# Lecture notes: two helices of a minibinder on a helical regulator surface

The most distinctive feature of this site is a tryptophan on a target helix: a broad, flat aromatic side chain that a binder can cover. The target is a transcriptional regulator from Burkholderiaceae, and the sequence shown may be only one domain of it. The binder is a 63-residue minibinder that lays two helices against the site. Every structure and every outcome below is computed; none has been tested at the bench.

Target sequence: MAYFSALREVCYPESVLIFAPATHMTPDEFQTALDQLGWKQADFCRMAGVDKNTPSRWLKGTTPIPGWTPRFLGMALEIRRLATLIEPPKVV

Starting design: MKKLKKIIKKKLIKEIYKRVKKKTIEAFKEDIGKDKSSRKLLKKFKKSMRKFKKEMLKEIDKQ

Predicted complex (target, then binder):
Amino acid sequence: MAYFSALREVCYPESVLIFAPATHMTPDEFQTALDQLGWKQADFCRMAGVDKNTPSRWLKGTTPIPGWTPRFLGMALEIRRLATLIEPPKVV
Amino acid sequence: MKKLKKIIKKKLIKEIYKRVKKKTIEAFKEDIGKDKSSRKLLKKFKKSMRKFKKEMLKEIDKQ
Repeated sequence: MAYFSALREVCYPESVLIFAPATHMTPDEFQTALDQLGWKQADFCRMAGVDKNTPSRWLKGTTPIPGWTPRFLGMALEIRRLATLIEPPKVV
Repeated sequence: MKKLKKIIKKKLIKEIYKRVKKKTIEAFKEDIGKDKSSRKLLKKFKKSMRKFKKEMLKEIDKQ
């Protein structure tokens, strides 16, 4: 089952990054997280500081998604959620 | 009152960042190994996490 889905549905924000399992995120889960953030692959690369080709390799299945990625995306999603709950963010 | 909302958002972002920073870095270390090239990647990752925090705080200031 999708690890990121478990972070979203079962393990709420307090556990997403600190308590996230040390298991691999699927390509579908990775793309879903980007969609929820409103990020293109280039945005992820800029924010996470990875090579521009890294997300495409993950999505193609050429390399497995490392365990830090769901932790980073979970942090970003939680920050975005909190900003939205207090005041709508200007996502551009 | 807009200033108070921004202060609250910034505090929440900083608290979330503090709470997850250590664990996220530890997980990154475990994924990349301990060799010389992996340490360079780790330094880049730590820098990117700080940049992400700064970018989110800047977005709040613009609201």

The tryptophan is W68. Beside it the target's helices offer a largely hydrophobic strip, F72, M75, I79, L82 and A83, with charged residues around it: R46, R71, E78 and E87. In the starting model, helix 1 of the binder runs from K5, near the target's I86, to F28 and D31, which both contact W68. Helix 2 adds F45 on W68 and, further along, F52, which reaches W39, M47, M75, A76 and I79. Each design below changes the running best, starting from this one.

1. K23L + D31E is likely a setback. Both positions are on helix 1. In the running best, K23 only grazes the target's I18 and R71, while D31 rests against P66 and W68. L23 replaces a charge with a hydrophobic side chain, and E31 keeps the acid but is one carbon longer. The variant's modelled pose is too uncertain to read new contacts from, so the cause stays open, as does each mutation's share. The running best is unchanged.

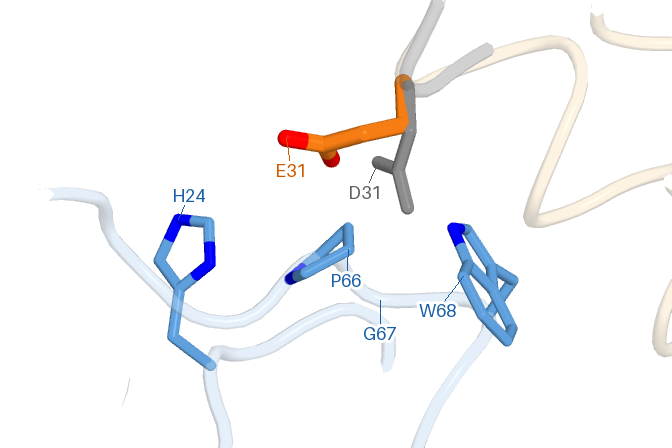
D31E, with the variant laid onto the earlier design's pose, near target residues H24, P66, G67 and W68; the old side chain is gray, the new one orange and the target's residues blue. In every panel, a dashed line is a polar contact in that particular model; some don't hold up in repeat predictions, and the text doesn't count them.

2. Summary for I60V: a neutral change, by prediction. I60 lies late in helix 2 and touches the target's A83. The pose for V60 is not reliable enough to say whether that contact survives. Valine is also hydrophobic and only one carbon smaller, which probably explains why little changes. The starting design remains the running best.

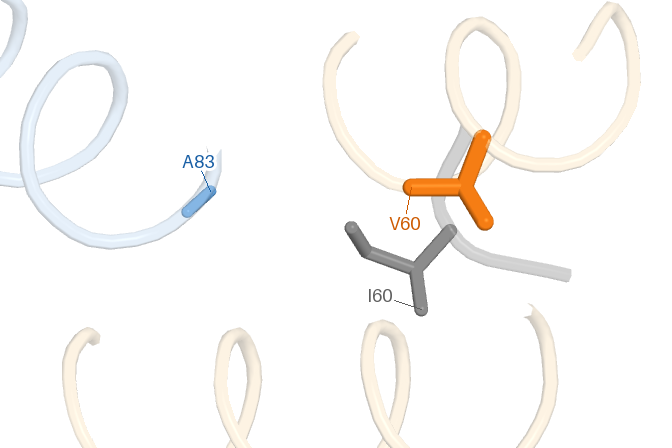
I60V, with target residue A83.

3. The I16V + F52P variant's affinity for the target is estimated to be lower than that of the running best. I16, on helix 1, contacts E78 and L82. F52, on helix 2, has the broad set of contacts described above. The model gives no dependable placement for V16 or P52. The likely reason is the proline: it disfavors a helix interior and also removes an aromatic ring from a hydrophobic area. The pair was tried together, though, so V16 cannot be judged. The running best stays.

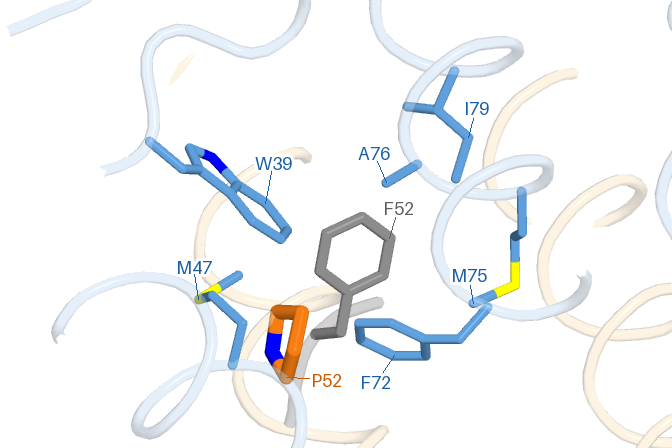
F52P, with the variant laid onto the earlier design's pose, near target residues W39, M47, F72, M75, A76 and I79.

4. Tried V20E; binding to the target rises, per model. V20, in the middle of helix 1, touches I18 and M75. E20 keeps M75 but loses I18, and its negative charge comes close to the target's E78, which should be unfavorable. Elsewhere, the binder's R19 forms a salt bridge with E78, E55 forms one with R46, and I16 reaches I79. These new attractions may outweigh the local repulsion. The mutation was made alone, so the gain belongs to it, and this design becomes the running best.

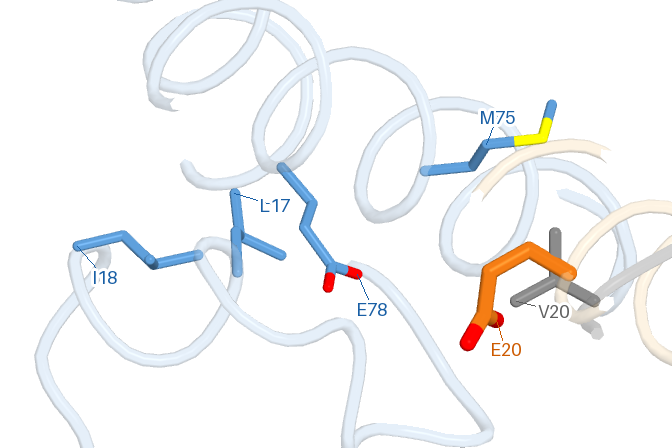
V20E, with target residues L17, I18, M75 and E78.

5. I16T + T24V is likely an improvement. Both positions are on helix 1. I16 contacts E78 and I79; T16 keeps only E78. T24 contacts R71 and F72, and V24 keeps both. The binder's I13 now also reaches A83. On the other side of the ledger, the R19 salt bridge with E78 is gone, as is K23's contact with R71, while E20 no longer crowds E78. A plausible reason is that valine offers F72 a more hydrophobic surface than threonine does, but the two mutations are not separated. The design becomes the running best.

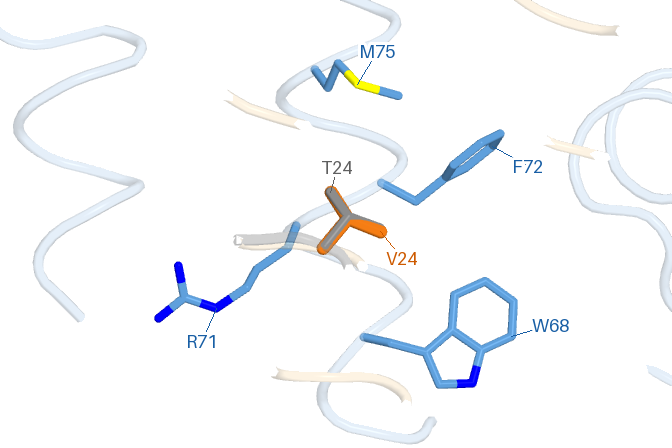
T24V, with the old binder laid onto the new pose, near target residues W68, R71, F72 and M75.

6. Summary for K5Y + F28P: a large setback, by prediction. K5, near the start of helix 1, rests on the target's P88, and F28, towards the other end of that helix, covers W68. Neither replacement has a trustworthy modelled position. Proline at 28 probably disturbs the helix and takes away the aromatic ring facing W68, but Y5 arrived at the same time and may share the blame. The running best is kept.

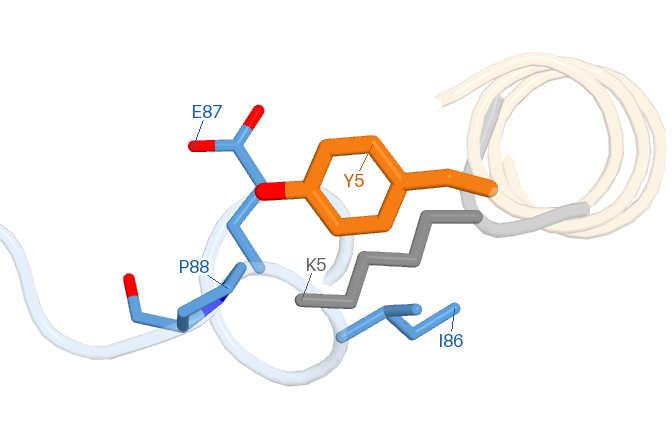
K5Y, with target residues I86, E87 and P88.

7. The I8L variant's affinity for the target is estimated to be close to that of the running best. Position 8 is on helix 1 but makes no lasting contact with the target, either as isoleucine or as leucine. The two side chains have the same number of carbons and are similarly hydrophobic, so a small effect is unsurprising. The mutation is not carried forward.

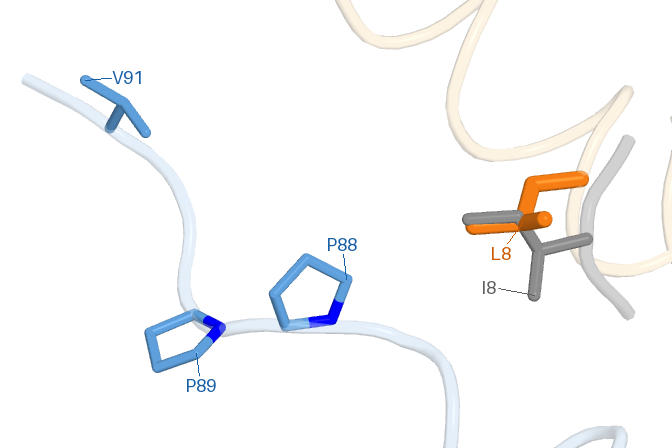
I8L, with target residues P88, P89 and V91.

8. Tried K34R; binding to the target holds steady, per model. K34 is in the loop between the helices, away from the target, and R34 is no closer. Both carry a positive charge, so the swap changes little. The model does show T16 newly touching I79, but that brings no visible benefit. The running best stands.

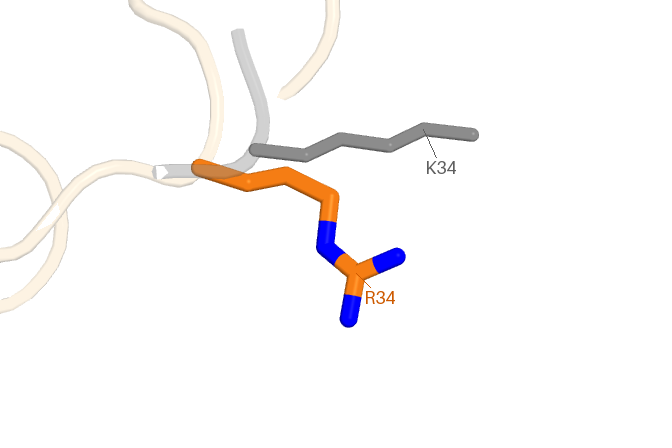
K34R, with no target residue close enough to be drawn.

9. M1P + F45L + S48G + I60V is likely an improvement. M1 is at the loose start of the chain and touches nothing on the target, before or after. On helix 2, F45 contacts W68, while L45 contacts W68, A48 and F72. S48 grazes M47, A48 and G49; G48 grazes R46 and M47. V60 keeps the contact with A83 that I60 had. M56 gains R80, and F52 loses M75. The wider hydrophobic contact of L45 is a reasonable explanation, but four mutations came together and none can claim the gain. The design becomes the running best.

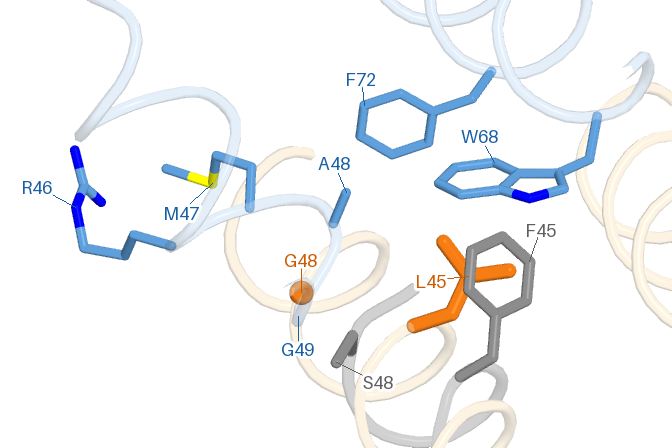
F45L and S48G, with target residues R46, M47, A48, G49, W68 and F72.

10. Summary for D31E + K44R: a neutral change, by prediction. D31, near the end of helix 1, touches P66 and W68, and its side chain hydrogen-bonds to the backbone of G67 and W68. E31 keeps those hydrogen bonds and P66 but loses the packing on W68. K44, at the start of helix 2, lies on G49, and so does R44. Each swap preserves charge, which probably accounts for the small effect. The running best is unchanged.

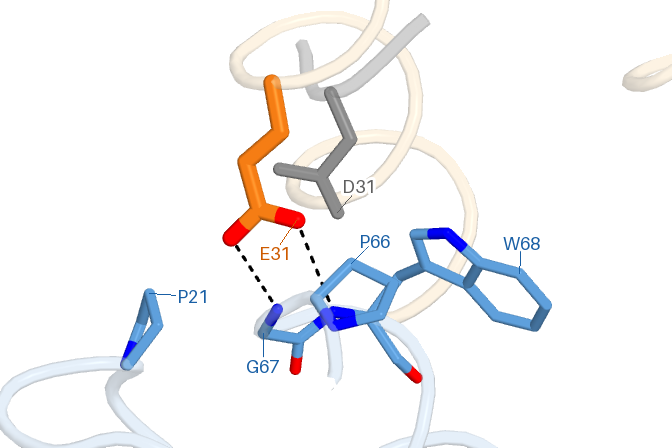
D31E, with target residues P21, P66, G67 and W68.

11. The L12M + K21E + G48H + E55A variant's affinity for the target is estimated to be lower than that of the running best. On helix 1, M12 still contacts L82 as L12 did, and E21 grazes M75 just as K21 did. On helix 2, H48 gains a hydrogen bond to the backbone of R46 and contacts M47, A48 and G49, where G48 only grazed R46 and M47. E55, however, has a salt bridge with R46, and A55 has no lasting contact. Losing that charge pair may matter most, though the mutations are not separated. The running best is retained.

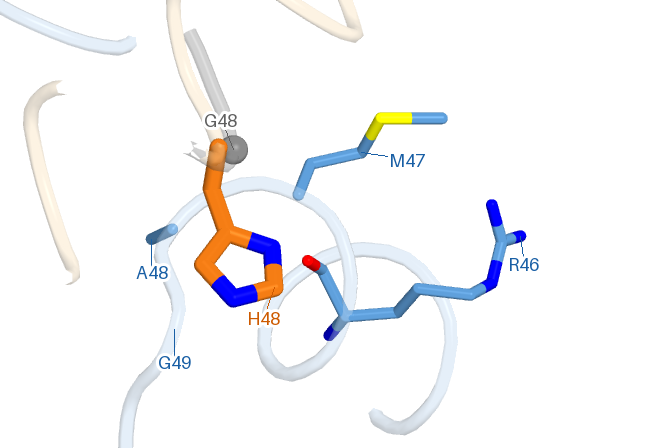
G48H, with target residues R46, M47, A48 and G49.

12. Tried K9Q + E20K + V24S + A27R; binding to the target drops sharply, per model. All four are on helix 1. K9 contacts A83 and L85 and hydrogen-bonds to the backbone of both; Q9 hydrogen-bonds to the backbone of L82 and A83 but loses the packing. K20 stays on M75. V24 covers R71 and F72, whereas S24 only grazes M75. A27 sits on W68, while R27 moves to R71. There, two positive charges meet, a likely penalty, but the blame cannot be divided among the four. The running best stands.

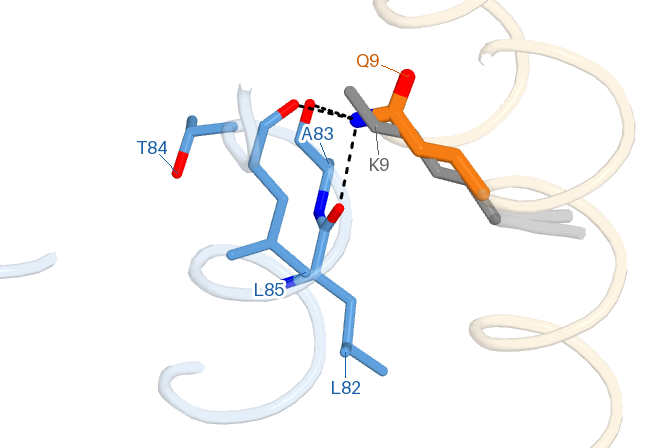
K9Q, with target residues L82, A83, T84 and L85.

13. K5A + E59Y is likely a wash. K5 contacts P88 and forms a salt bridge with E87; A5 keeps P88 but has no charge to offer E87. E59, on helix 2, makes no lasting contact, while Y59 reaches A83 and T84. K9 also loses its hydrogen bond to the backbone of A83. The new tyrosine contacts may compensate for the lost charge pair, although the pairing hides each separate effect. The running best remains.

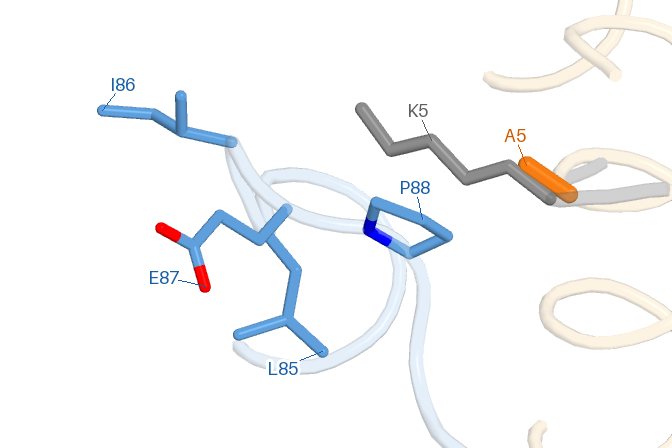
K5A, with target residues L85, I86, E87 and P88.

14. Summary for K5F + I13K + F28Y + V60Y: a large setback, by prediction. F5 touches I86 and E87 but gives up the salt bridge with E87. K13 sits where I13 did, against I79, L82 and A83. Y28 still covers W68, and Y60 still touches A83. With so many contacts retained, their number explains little. The charge of K13 against a hydrophobic patch is a likely cost, but no mutation is isolated. The running best is kept.

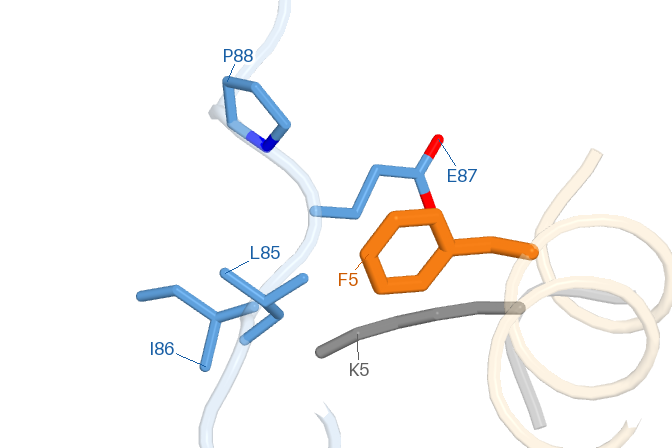
K5F, with target residues L85, I86, E87 and P88.

15. The K44T + G48F variant's affinity for the target is estimated to be lower than that of the running best. Both positions are on helix 2. K44 lies on G49, which T44 only grazes. G48 skims R46 and M47, while F48 presses on A48 and G49. The larger side chain gains contact yet the design loses ground, so perhaps there is little room for bulk here; the contacts alone do not settle it. The running best is unchanged.

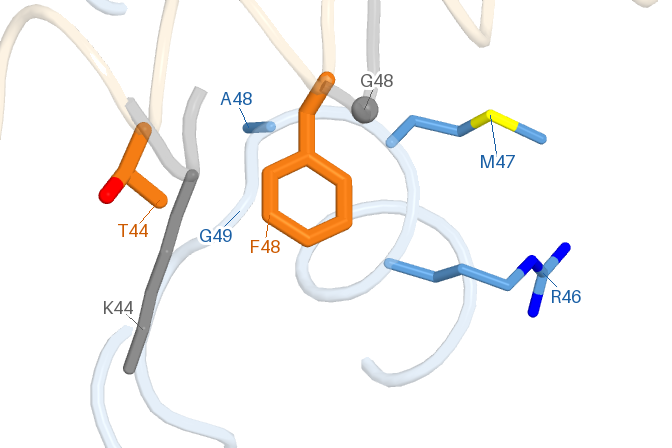
G48F and K44T, with target residues R46, M47, A48 and G49.

16. Tried K44R; binding to the target holds steady, per model. R44 lies on G49 just as K44 does, and both are long and positively charged, which fits the small effect. Here the mutation stands alone, so the neutral result is its own. It is not carried forward.

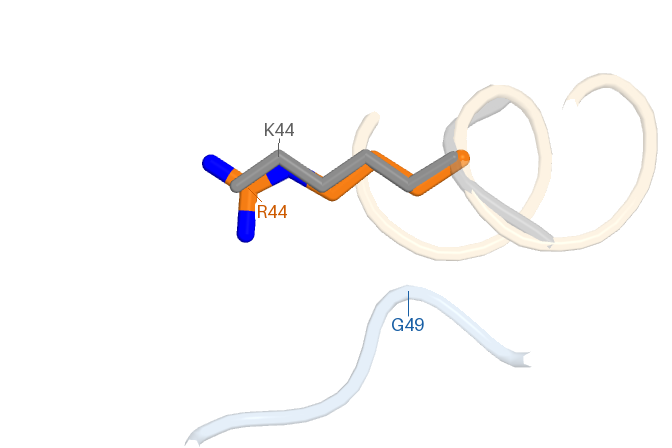
K44R, with target residue G49.

The overall best is the design from paragraph 9. It carries M1P, I16T, V20E, T24V, F45L, S48G and I60V, and is predicted to be far better than the starting design.

Final design: PKKLKKIIKKKLIKETYKREKKKVIEAFKEDIGKDKSSRKLLKKLKKGMRKFKKEMLKEVDKQ

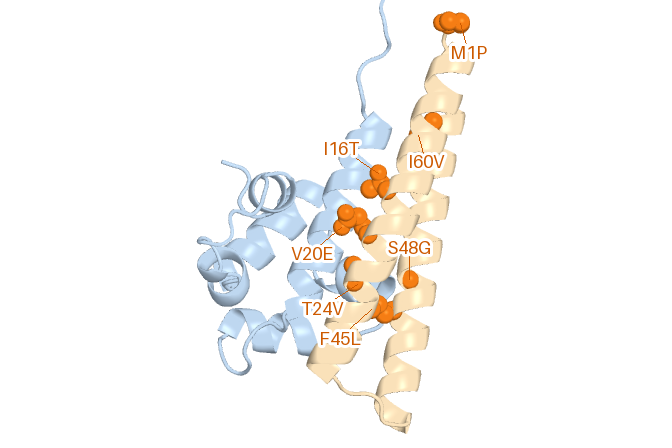
The whole final complex, with the target in pale blue, the binder in pale orange and the side chains that differ from the start as orange spheres.

What does this target want from a binder? Around W68 and F72, the predictions favor hydrophobic side chains: F28 on W68, V24 on F72, and L45 on both. Tyrosine and proline at 28, and serine at 24, appear only in losing combinations. An acid at 31 suits the backbone of G67 and W68, and glutamate seems tolerable there, since it was neutral alongside K44R.

Along the strip from M75 to A83, the predictions favor L12, I13, M49, F52 and M56, with a small aliphatic residue at 60. Glutamate at 20 has the clearest support, because it was tested alone.

Charge belongs at the edges. E55 pairs with R46, and K5 pairs with E87, although alanine at 5 was neutral beside a new tyrosine at 59. K9 holds the backbone of A83 and L85. Position 44 accepts lysine or arginine equally well. Position 48 seems to want something small: histidine and phenylalanine both gained contacts there in designs that lost ground, though never alone.

The things to avoid are proline inside a helix, a charge facing the hydrophobic strip, and a positive charge beside R71. Each of these warnings comes from combined mutations, so each is a sensible default, not a proven rule.